Side-chain recognition between a minibinder and a Porphyromonas integrase

The target was a site-specific integrase from an uncultured Porphyromonas species, possibly a single domain of the full protein.

Target sequence: MMDEQKLPELVEDFREYLTLGRNLSPNTIKSYTFDLKHLYEYASDQGLEVLKLTYPDLEHFLAYLADLGLDTRSMARVVSGVRAFYRYLFVEEIIESNPTDLLEAPRIGRRLPEVLTVEEIDRIIDSIDL

The site combined a polar region, including the target's Ser25, Arg73, Ser80, Arg83 and Arg87, with a loop around Ile108 and a largely hydrophobic stretch from Leu112 to Leu130. The binder was a three-helix protein of 74 residues.

Starting binder sequence: SDEEEAAIREALRLAFEAAAEYPDEDVEDLTDETFDIILDQLEGDPYYDVIKTFFQERRDQIVAGMERAMELAQ

Structure prediction before any mutation:
């Protein structure tokens, strides 16, 4: 597994952008960085450049991750991080077009709860001042 | 409004379900990450600001609920 010292400089710039500009949790920033490492590895294996990936390339990447067995929440996180990365690249004018405009993630929580009952969840919600 | 409350309840449901699926995670980190994901998926939704403000104002109560969900899942 690659660590932070092996990440491309552009990913480090993005991490700094997230830290200073978006006030995201450290765990979210770490997760996005980890997901981008896999994107770079995938692009390298395909002989592609991350900055030049197209929408179909990104769909193939997501299909690849799904074939590895990532669950719905992990897939949603990956899509969020990838969208944030290319949005950053587009806003900073590093790329001329954002290939993630049509990229969609599975919505979390579309399945019935498997661990807690609806009643248990409702009871927790009722304890919060709405 | 009733619509705002329903949107908030749905966001809380999603968060507590995540806590139950990942009961060994750091509760504050999981809470923050989960709401970041929820809010990203609500981009453009009319209740985005209401849910964001609610999470910010009720963070401690939400974290306590996440802990409760984690305990029940174990």
């Amino acid at each position: 597994m690659m660590d932070e010292q092996k990440l491309p400089e552009l990913v480090e710039d993005f991490r700094e952008y997230l830290t200073l500009g978006r006030n995201l949790s450290p765990n979210t920033i770490k997760s996005y960085t980890f997901d981008l490492k896999h994107l770079y590895e995938y692009a390298s294996d395909q002989g592609l450049e991350v900055l030049k990936l197209t929408y179909p390339d990104l769909e193939h990447f997501l299909a690849y991750l799904a074939d590895l067995g990532l669950d719905t929440r992990s897939m949603a996180r990956v899509v969020s991080g990838v969208r944030a990365f290319y949005r950053y690249l587009f806003v900073e004018e590093i790329i001329e077009s954002n290939p993630t405009d049509l990229l969609e993630a599975p919505r979390i929580g579309r399945r019935l709860p498997e661990v807690l009952t609806v009643e248990e969840i409702d009871r927790i919600i009722d304890s919060i001042d709405l | 409004s009733d619509e705002e409350e329903a949107a908030i309840r749905e966001a809380l449901r999603l968060a507590f379900e995540a806590a139950a699926e990942y009961p060994d995670e750091d509760v504050e980190d999981l809470t923050d990450e989960t709401f970041d994901i929820i809010l990203d998926q609500l981009e453009g939704d009319p209740y985005y600001d209401v849910i964001k403000t609610f999470f910010q104002e009720r963070r401690d109560q939400i974290v306590a609920g996440m802990e409760r969900a984690m305990e029940l899942a174990q």

All structures and binding outcomes here were predicted by computation, and none came from an experiment. Every mutation was made in the binder, and each mutant was compared with the reference, the best design up to that point.

1. Phe16 to Trp, in the first helix, was expected to reduce affinity. The phenyl ring had rested against the target's Ile124, Ile125 and Ile128. The mutant could not be placed reliably, but the larger indole may have fitted this aliphatic surface poorly.

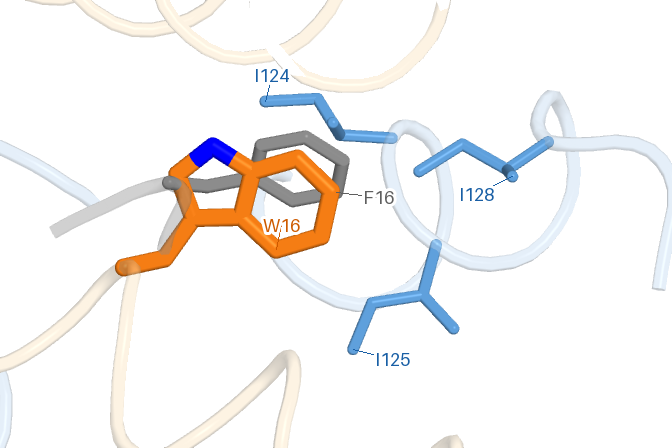
Phe16 to Trp beside Ile124, Ile125 and Ile128, with the old side chain in gray, the new one in orange and target residues in blue. In every panel, a dashed line is a polar contact in that particular model; a bond that most other predictions lack is treated as absent in the text.

2. Arg68 to Phe and Leu72 to Phe, made together in the third helix, were predicted to diminish binding. Arg68 had lain against the target's Ile124, and Leu72 against its Leu116. Rigid rings may have suited these places less than flexible chains did, although the mutant's position was uncertain and neither mutation could be blamed alone.

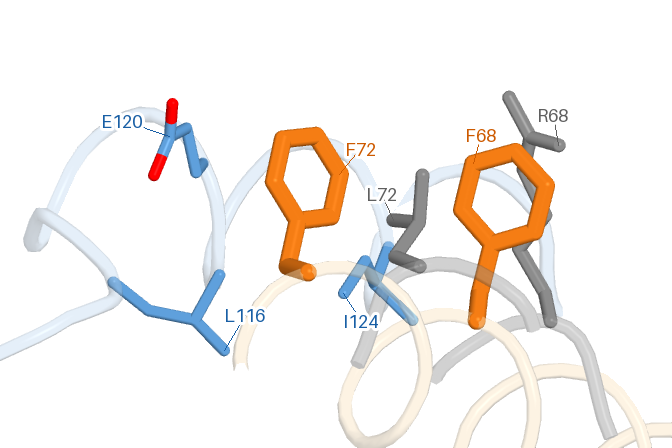
Arg68 to Phe and Leu72 to Phe, with the target's Leu116, Glu120 and Ile124.

3. Leu42 to Arg, in the second helix, left predicted affinity about the same. The leucine had only grazed the target's Arg107, and the arginine found no lasting partner. The binder's neighbouring Glu43 lost its salt bridge to the target's Arg83, at no evident cost.

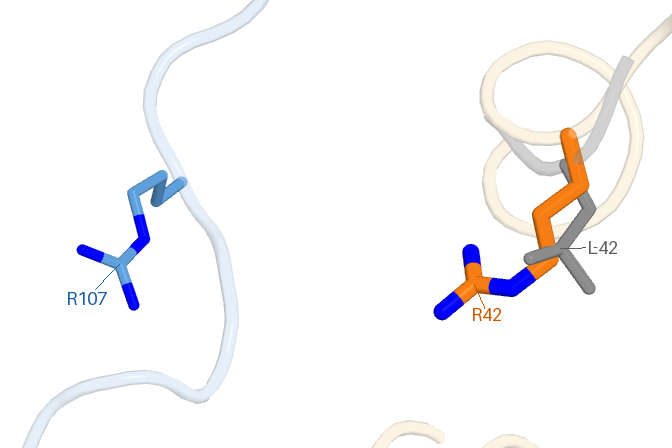
Leu42 to Arg, shown with the target's Arg107.

4. Ile62 to Arg, in the third helix, came out behind in the prediction. The isoleucine had scarcely reached the target's Ile128, and no dependable arrangement emerged for the mutant. So slight a contact did not explain the loss, though a charge may have disturbed the binder's own packing.

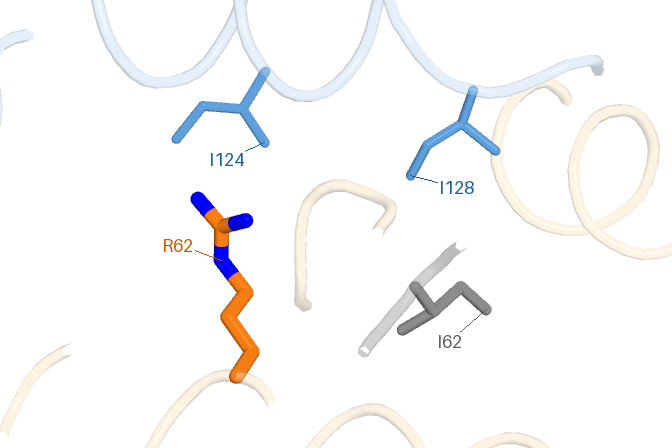
Ile62 to Arg laid onto the earlier design's pose, with the target's Ile124 and Ile128.

5. Asp29 to Leu with Glu33 to Pro, both in the second helix, made little difference to predicted binding. Asp29 had touched the target's Asn27, and Glu33 had formed a salt bridge with its Arg73. Proline cannot make that bridge and tends to disrupt helices, so the contacts did not account for the tie. The mutant's placement was also doubtful, making this weak evidence of tolerance.

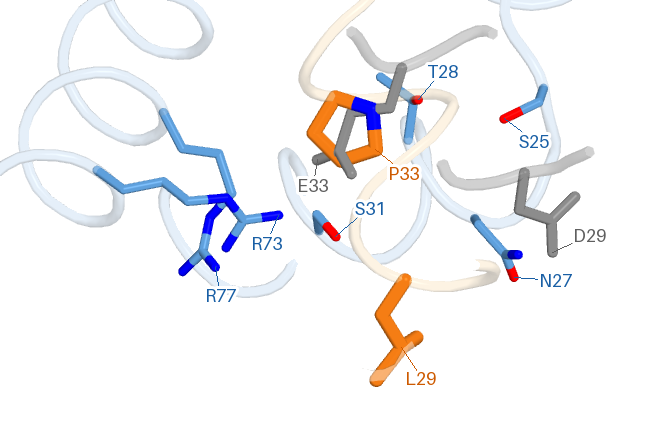
Asp29 to Leu and Glu33 to Pro near the target's Ser25, Asn27, Arg73 and Arg77.

6. Phe54 to Met, in the third helix, was expected neither to help nor to hurt. Phenylalanine had met the target's Ile128 and Leu130, whereas methionine kept only Leu130. That target leucine also exchanged the binder's Glu5 and Arg9 for Ile8 and Leu12. Among other shifts, this hydrophobic repacking may have made up for the missing ring.

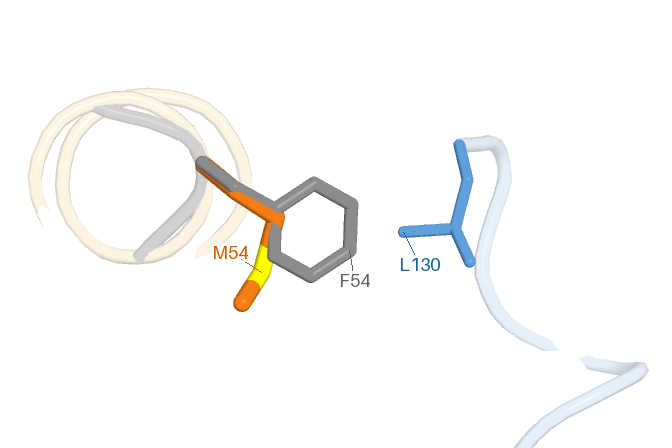
Phe54 to Met beside the target's Leu130, with the old binder laid onto the new pose.

7. Ala20 to Val, in the first helix, gave what was expected to be a weaker binder. The alanine methyl had nestled against the target's Val115 and Leu116. The mutant's binding geometry was unresolved, but a branched side chain plausibly needed more room than this close approach allowed.

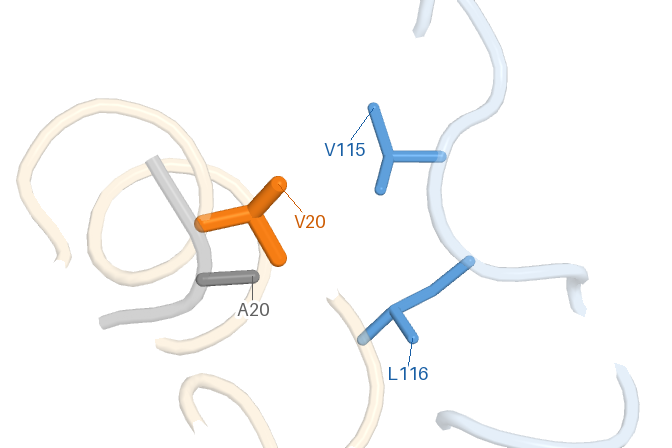
Ala20 to Val, with the target's Val115 and Leu116.

8. Thr34 to Phe, in the second helix, came out level in the prediction. Threonine had made no persistent contact with the target, while the ring reached its Ile108. The added hydrophobic contact was not enough to displace the reference, which was still the starting design.

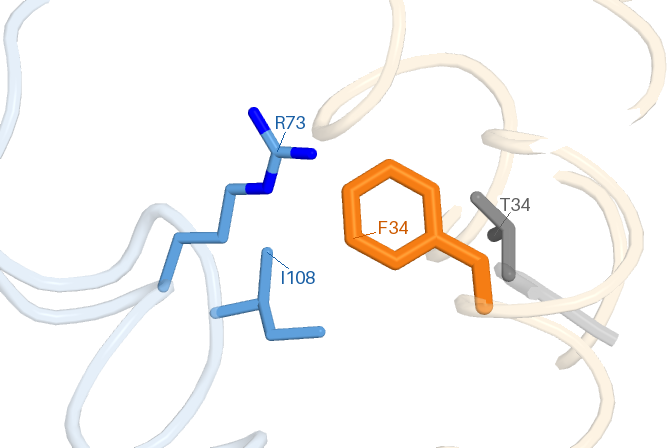
Thr34 to Phe, with the target's Arg73 and Ile108.

9. Glu17 to Ile, in the first helix, was predicted to boost binding. Glutamate had lain against the target's Pro113 and Ile121 without a salt bridge. Isoleucine kept both and added Gly109 and Leu112, probably suiting these nonpolar surroundings better than a carboxylate. The binder's Ala20 lost touch with the target's Val115, and its Tyr22 lost a hydrogen bond to the target's Asp71. This mutant became the reference.

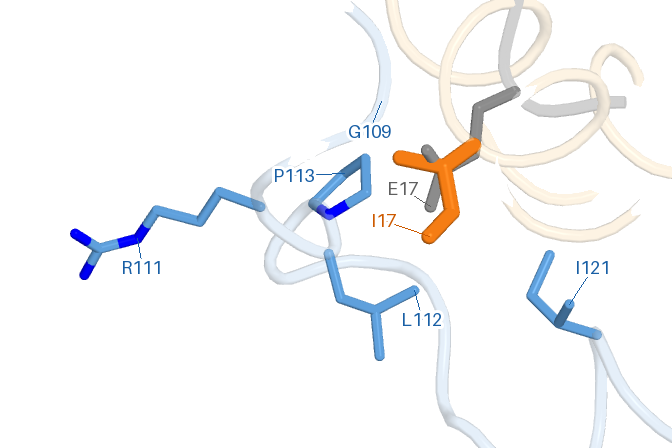
Glu17 to Ile among the target's Gly109, Leu112, Pro113 and Ile121.

10. Leu72 to Arg was expected to hurt binding. In the reference, leucine touched the target's Leu116 and Glu120. Arginine stayed against Leu116 and formed a salt bridge with Glu120, and further contacts appeared elsewhere, so the contacts alone did not explain the loss. An exposed ion pair may have been worth less than the fit of leucine, consistent with the earlier mutant carrying phenylalanine here.

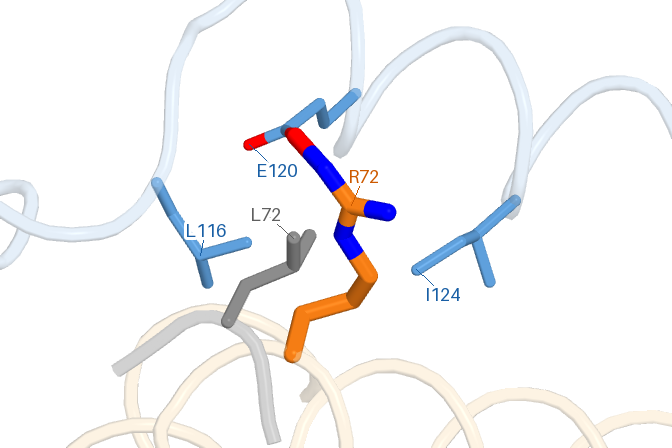
Leu72 to Arg, with the target's Leu116, Glu120 and Ile124.

11. Asp32 to Lys, in the second helix, was predicted to diminish binding. Aspartate had sat against the target's Ser25, and the mutant had no well-defined placement. A longer, positive side chain may have been unwelcome on a helix that faced several target arginines.

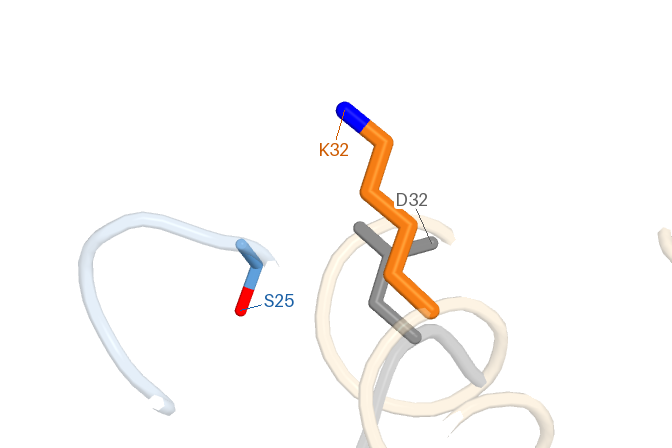
Asp32 to Lys beside the target's Ser25.

12. Lys52 to His, in the third helix, had no clear effect on predicted affinity. Both side chains merely brushed the target's Asn23, suggesting that this position contributed little to recognition.

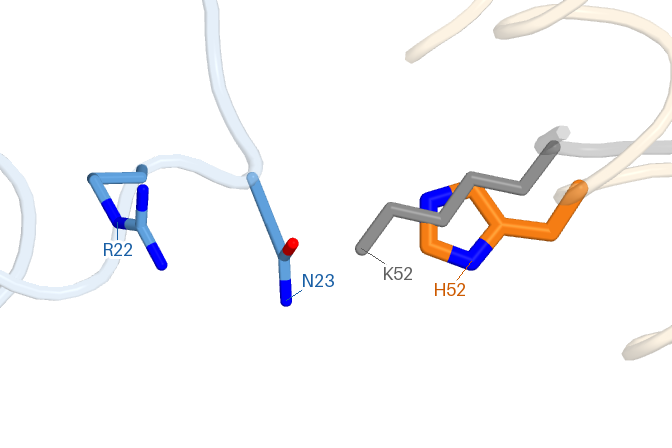
Lys52 to His, with the target's Arg22 and Asn23.

13. Glu43 to Gln, in the loop after the second helix, drew level with the reference in the prediction. Salt bridges to the target's Arg83 and Arg87 gave way to a hydrogen bond with Arg87, and the binder's Ala18 came against the target's Ile108. The charge appeared dispensable, perhaps because the neutral amide retained a polar contact.

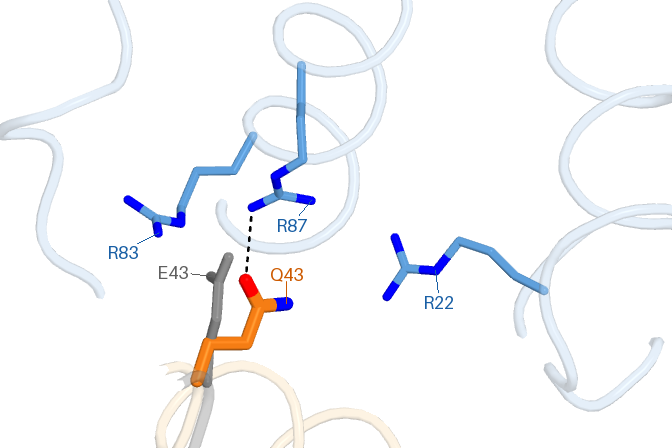
Glu43 to Gln, with the target's Arg22, Arg83 and Arg87.

14. Thr34 to Ile was expected to enhance affinity. Threonine only skimmed the target's Ile108 in the reference, whereas isoleucine settled against it. The binder's Ala18 also met Ile108, and its Tyr22 regained the hydrogen bond to the target's Asp71. Phenylalanine had reached Ile108 without benefit, so a compact aliphatic shape may have mattered, although that mutant had lacked Ile17. The mutation was carried forward.

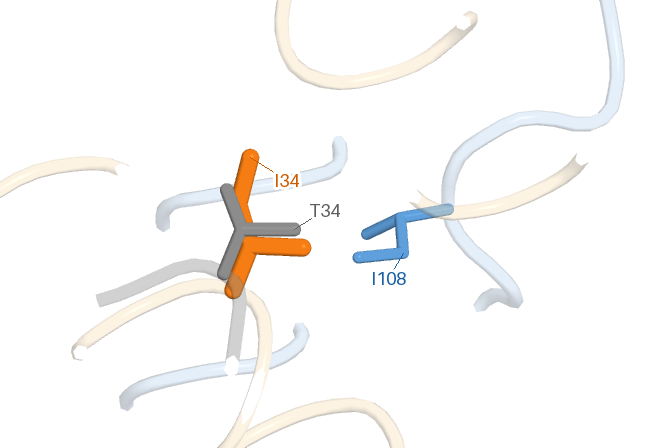
Thr34 to Ile beside the target's Ile108.

15. Arg58 to Phe, in the third helix, left predicted binding essentially unchanged. A hydrogen bond to the backbone of the target's Asp129 was replaced by glancing contact with Ile128 and Asp129. The binder's Gln61 also loosened its hold on Asp129, suggesting that these polar contacts were individually of modest value.

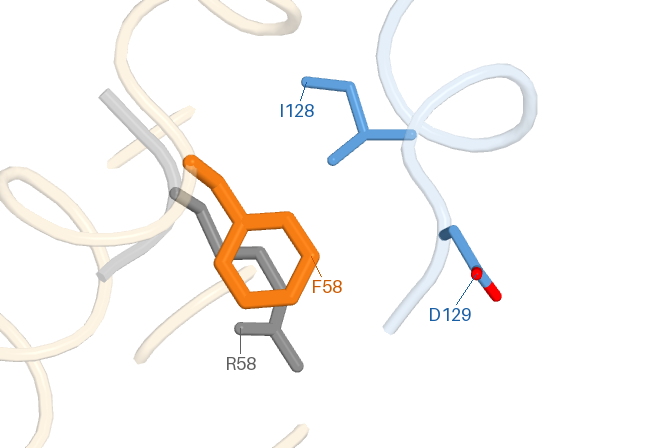
Arg58 to Phe, with the target's Ile128 and Asp129.

16. Arg9 to Gln in the first helix, with Asp40 to Arg in the second, came out far behind in the prediction. Arg9 had lain along the target's Ile125 and Leu130 and formed a salt bridge with Asp126. Asp40 had hydrogen-bonded to the target's Ser80 and paired with its Arg83. The mutant could not be positioned with confidence. Repulsion between the new arginine and Arg83 was a plausible cause, but the mutations were not tested separately.

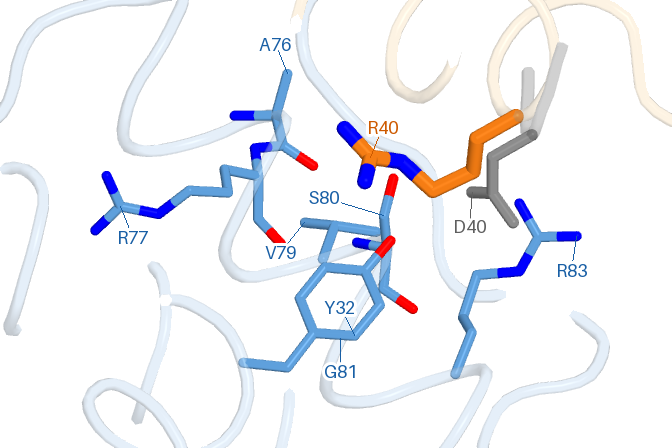
Asp40 to Arg laid onto the earlier design's pose, near the target's Arg77, Ser80 and Arg83.

17. Leu14 to Gln, in the first helix, produced what was expected to be a stronger binder. Leucine had rested on the target's Gly109. Glutamine lay against Ile108 and hydrogen-bonded to its backbone, probably satisfying a polar group in the loop as leucine could not. The binder's Asp36 also gained a hydrogen bond to the backbone of the target's Ser25. This mutant became the reference.

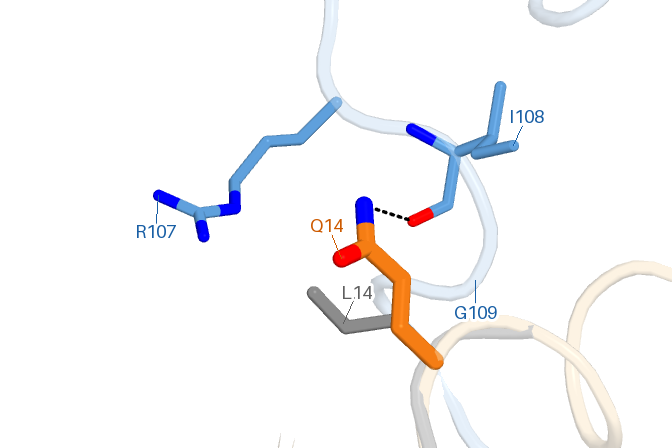
Leu14 to Gln, with the target's Arg107, Ile108 and Gly109.

18. Arg9 to Asn, with Ala69 to Val in the third helix, came out ahead in the prediction. Asparagine gave up arginine's contacts with the target's Asp126 and Leu130 and only grazed Ile125. Valine, like alanine, lightly touched the target's Leu116 and Ile124, and it also neared Ile121. The binder's Ala20 gained the target's Pro113, while its Ile17 lost Ile121 and its Gln61 lost a hydrogen bond to Asp129. These shifts offered no clear explanation, and neither mutation could be credited alone. Both were kept. That Arg9 could be spared here cast further suspicion on Asp40 to Arg in mutant 16.

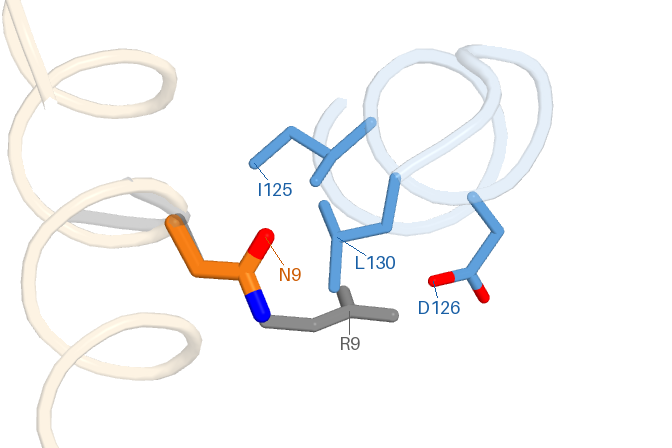
Arg9 to Asn, with the target's Ile125, Asp126 and Leu130.

Mutant 18 was the best design overall, carrying Arg9 to Asn, Leu14 to Gln, Glu17 to Ile, Thr34 to Ile and Ala69 to Val. It came out far ahead of the starting design in the prediction, and its interface was modelled with confidence.

Final binder sequence: SDEEEAAINEALRQAFIAAAEYPDEDVEDLTDEIFDIILDQLEGDPYYDVIKTFFQERRDQIVAGMERVMELAQ

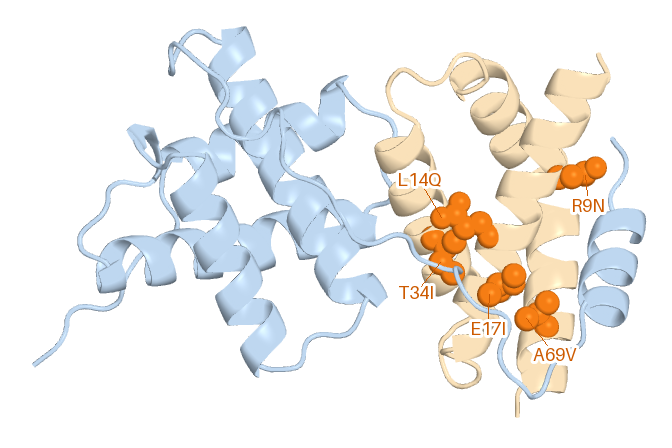
The whole final complex, with the target in pale blue, the binder in pale orange and side chains that differ from the start as orange spheres.

The predictions favored a close-fitting nonpolar face against the target's hydrophobic stretch. The binder's Leu12 and Phe16 covered the target's Ile125 and Ile128, Ile17 met Gly109 and Leu112, and Leu72 met Leu116, with a small alanine preferred at position 20. Around the target's Ile108, they favored aliphatic binder residues, such as Ile37 and Ile38, alongside the amides of Gln14 and Gln41, which bonded to the loop backbone. Isoleucine was also preferred at position 34, although its direct contact was not evident in the final model.

Opposite the target's polar region, the predictions favored keeping the second helix acidic. The binder's Asp32 and Asp36 lay near the target's Ser25, and Asp40 engaged Ser80 and Arg83. Binder positions 42, 43, 52, 54 and 58 accepted the substitutions tried without predicted gain. The changes to avoid were extra bulk at 16 and 20, positive charge at 32, 62, 72 and probably 40, and paired aromatic rings at 68 and 72. Predicted gains were best explained by matching side-chain size and polarity to the local surface, and an added salt bridge was no guarantee of one.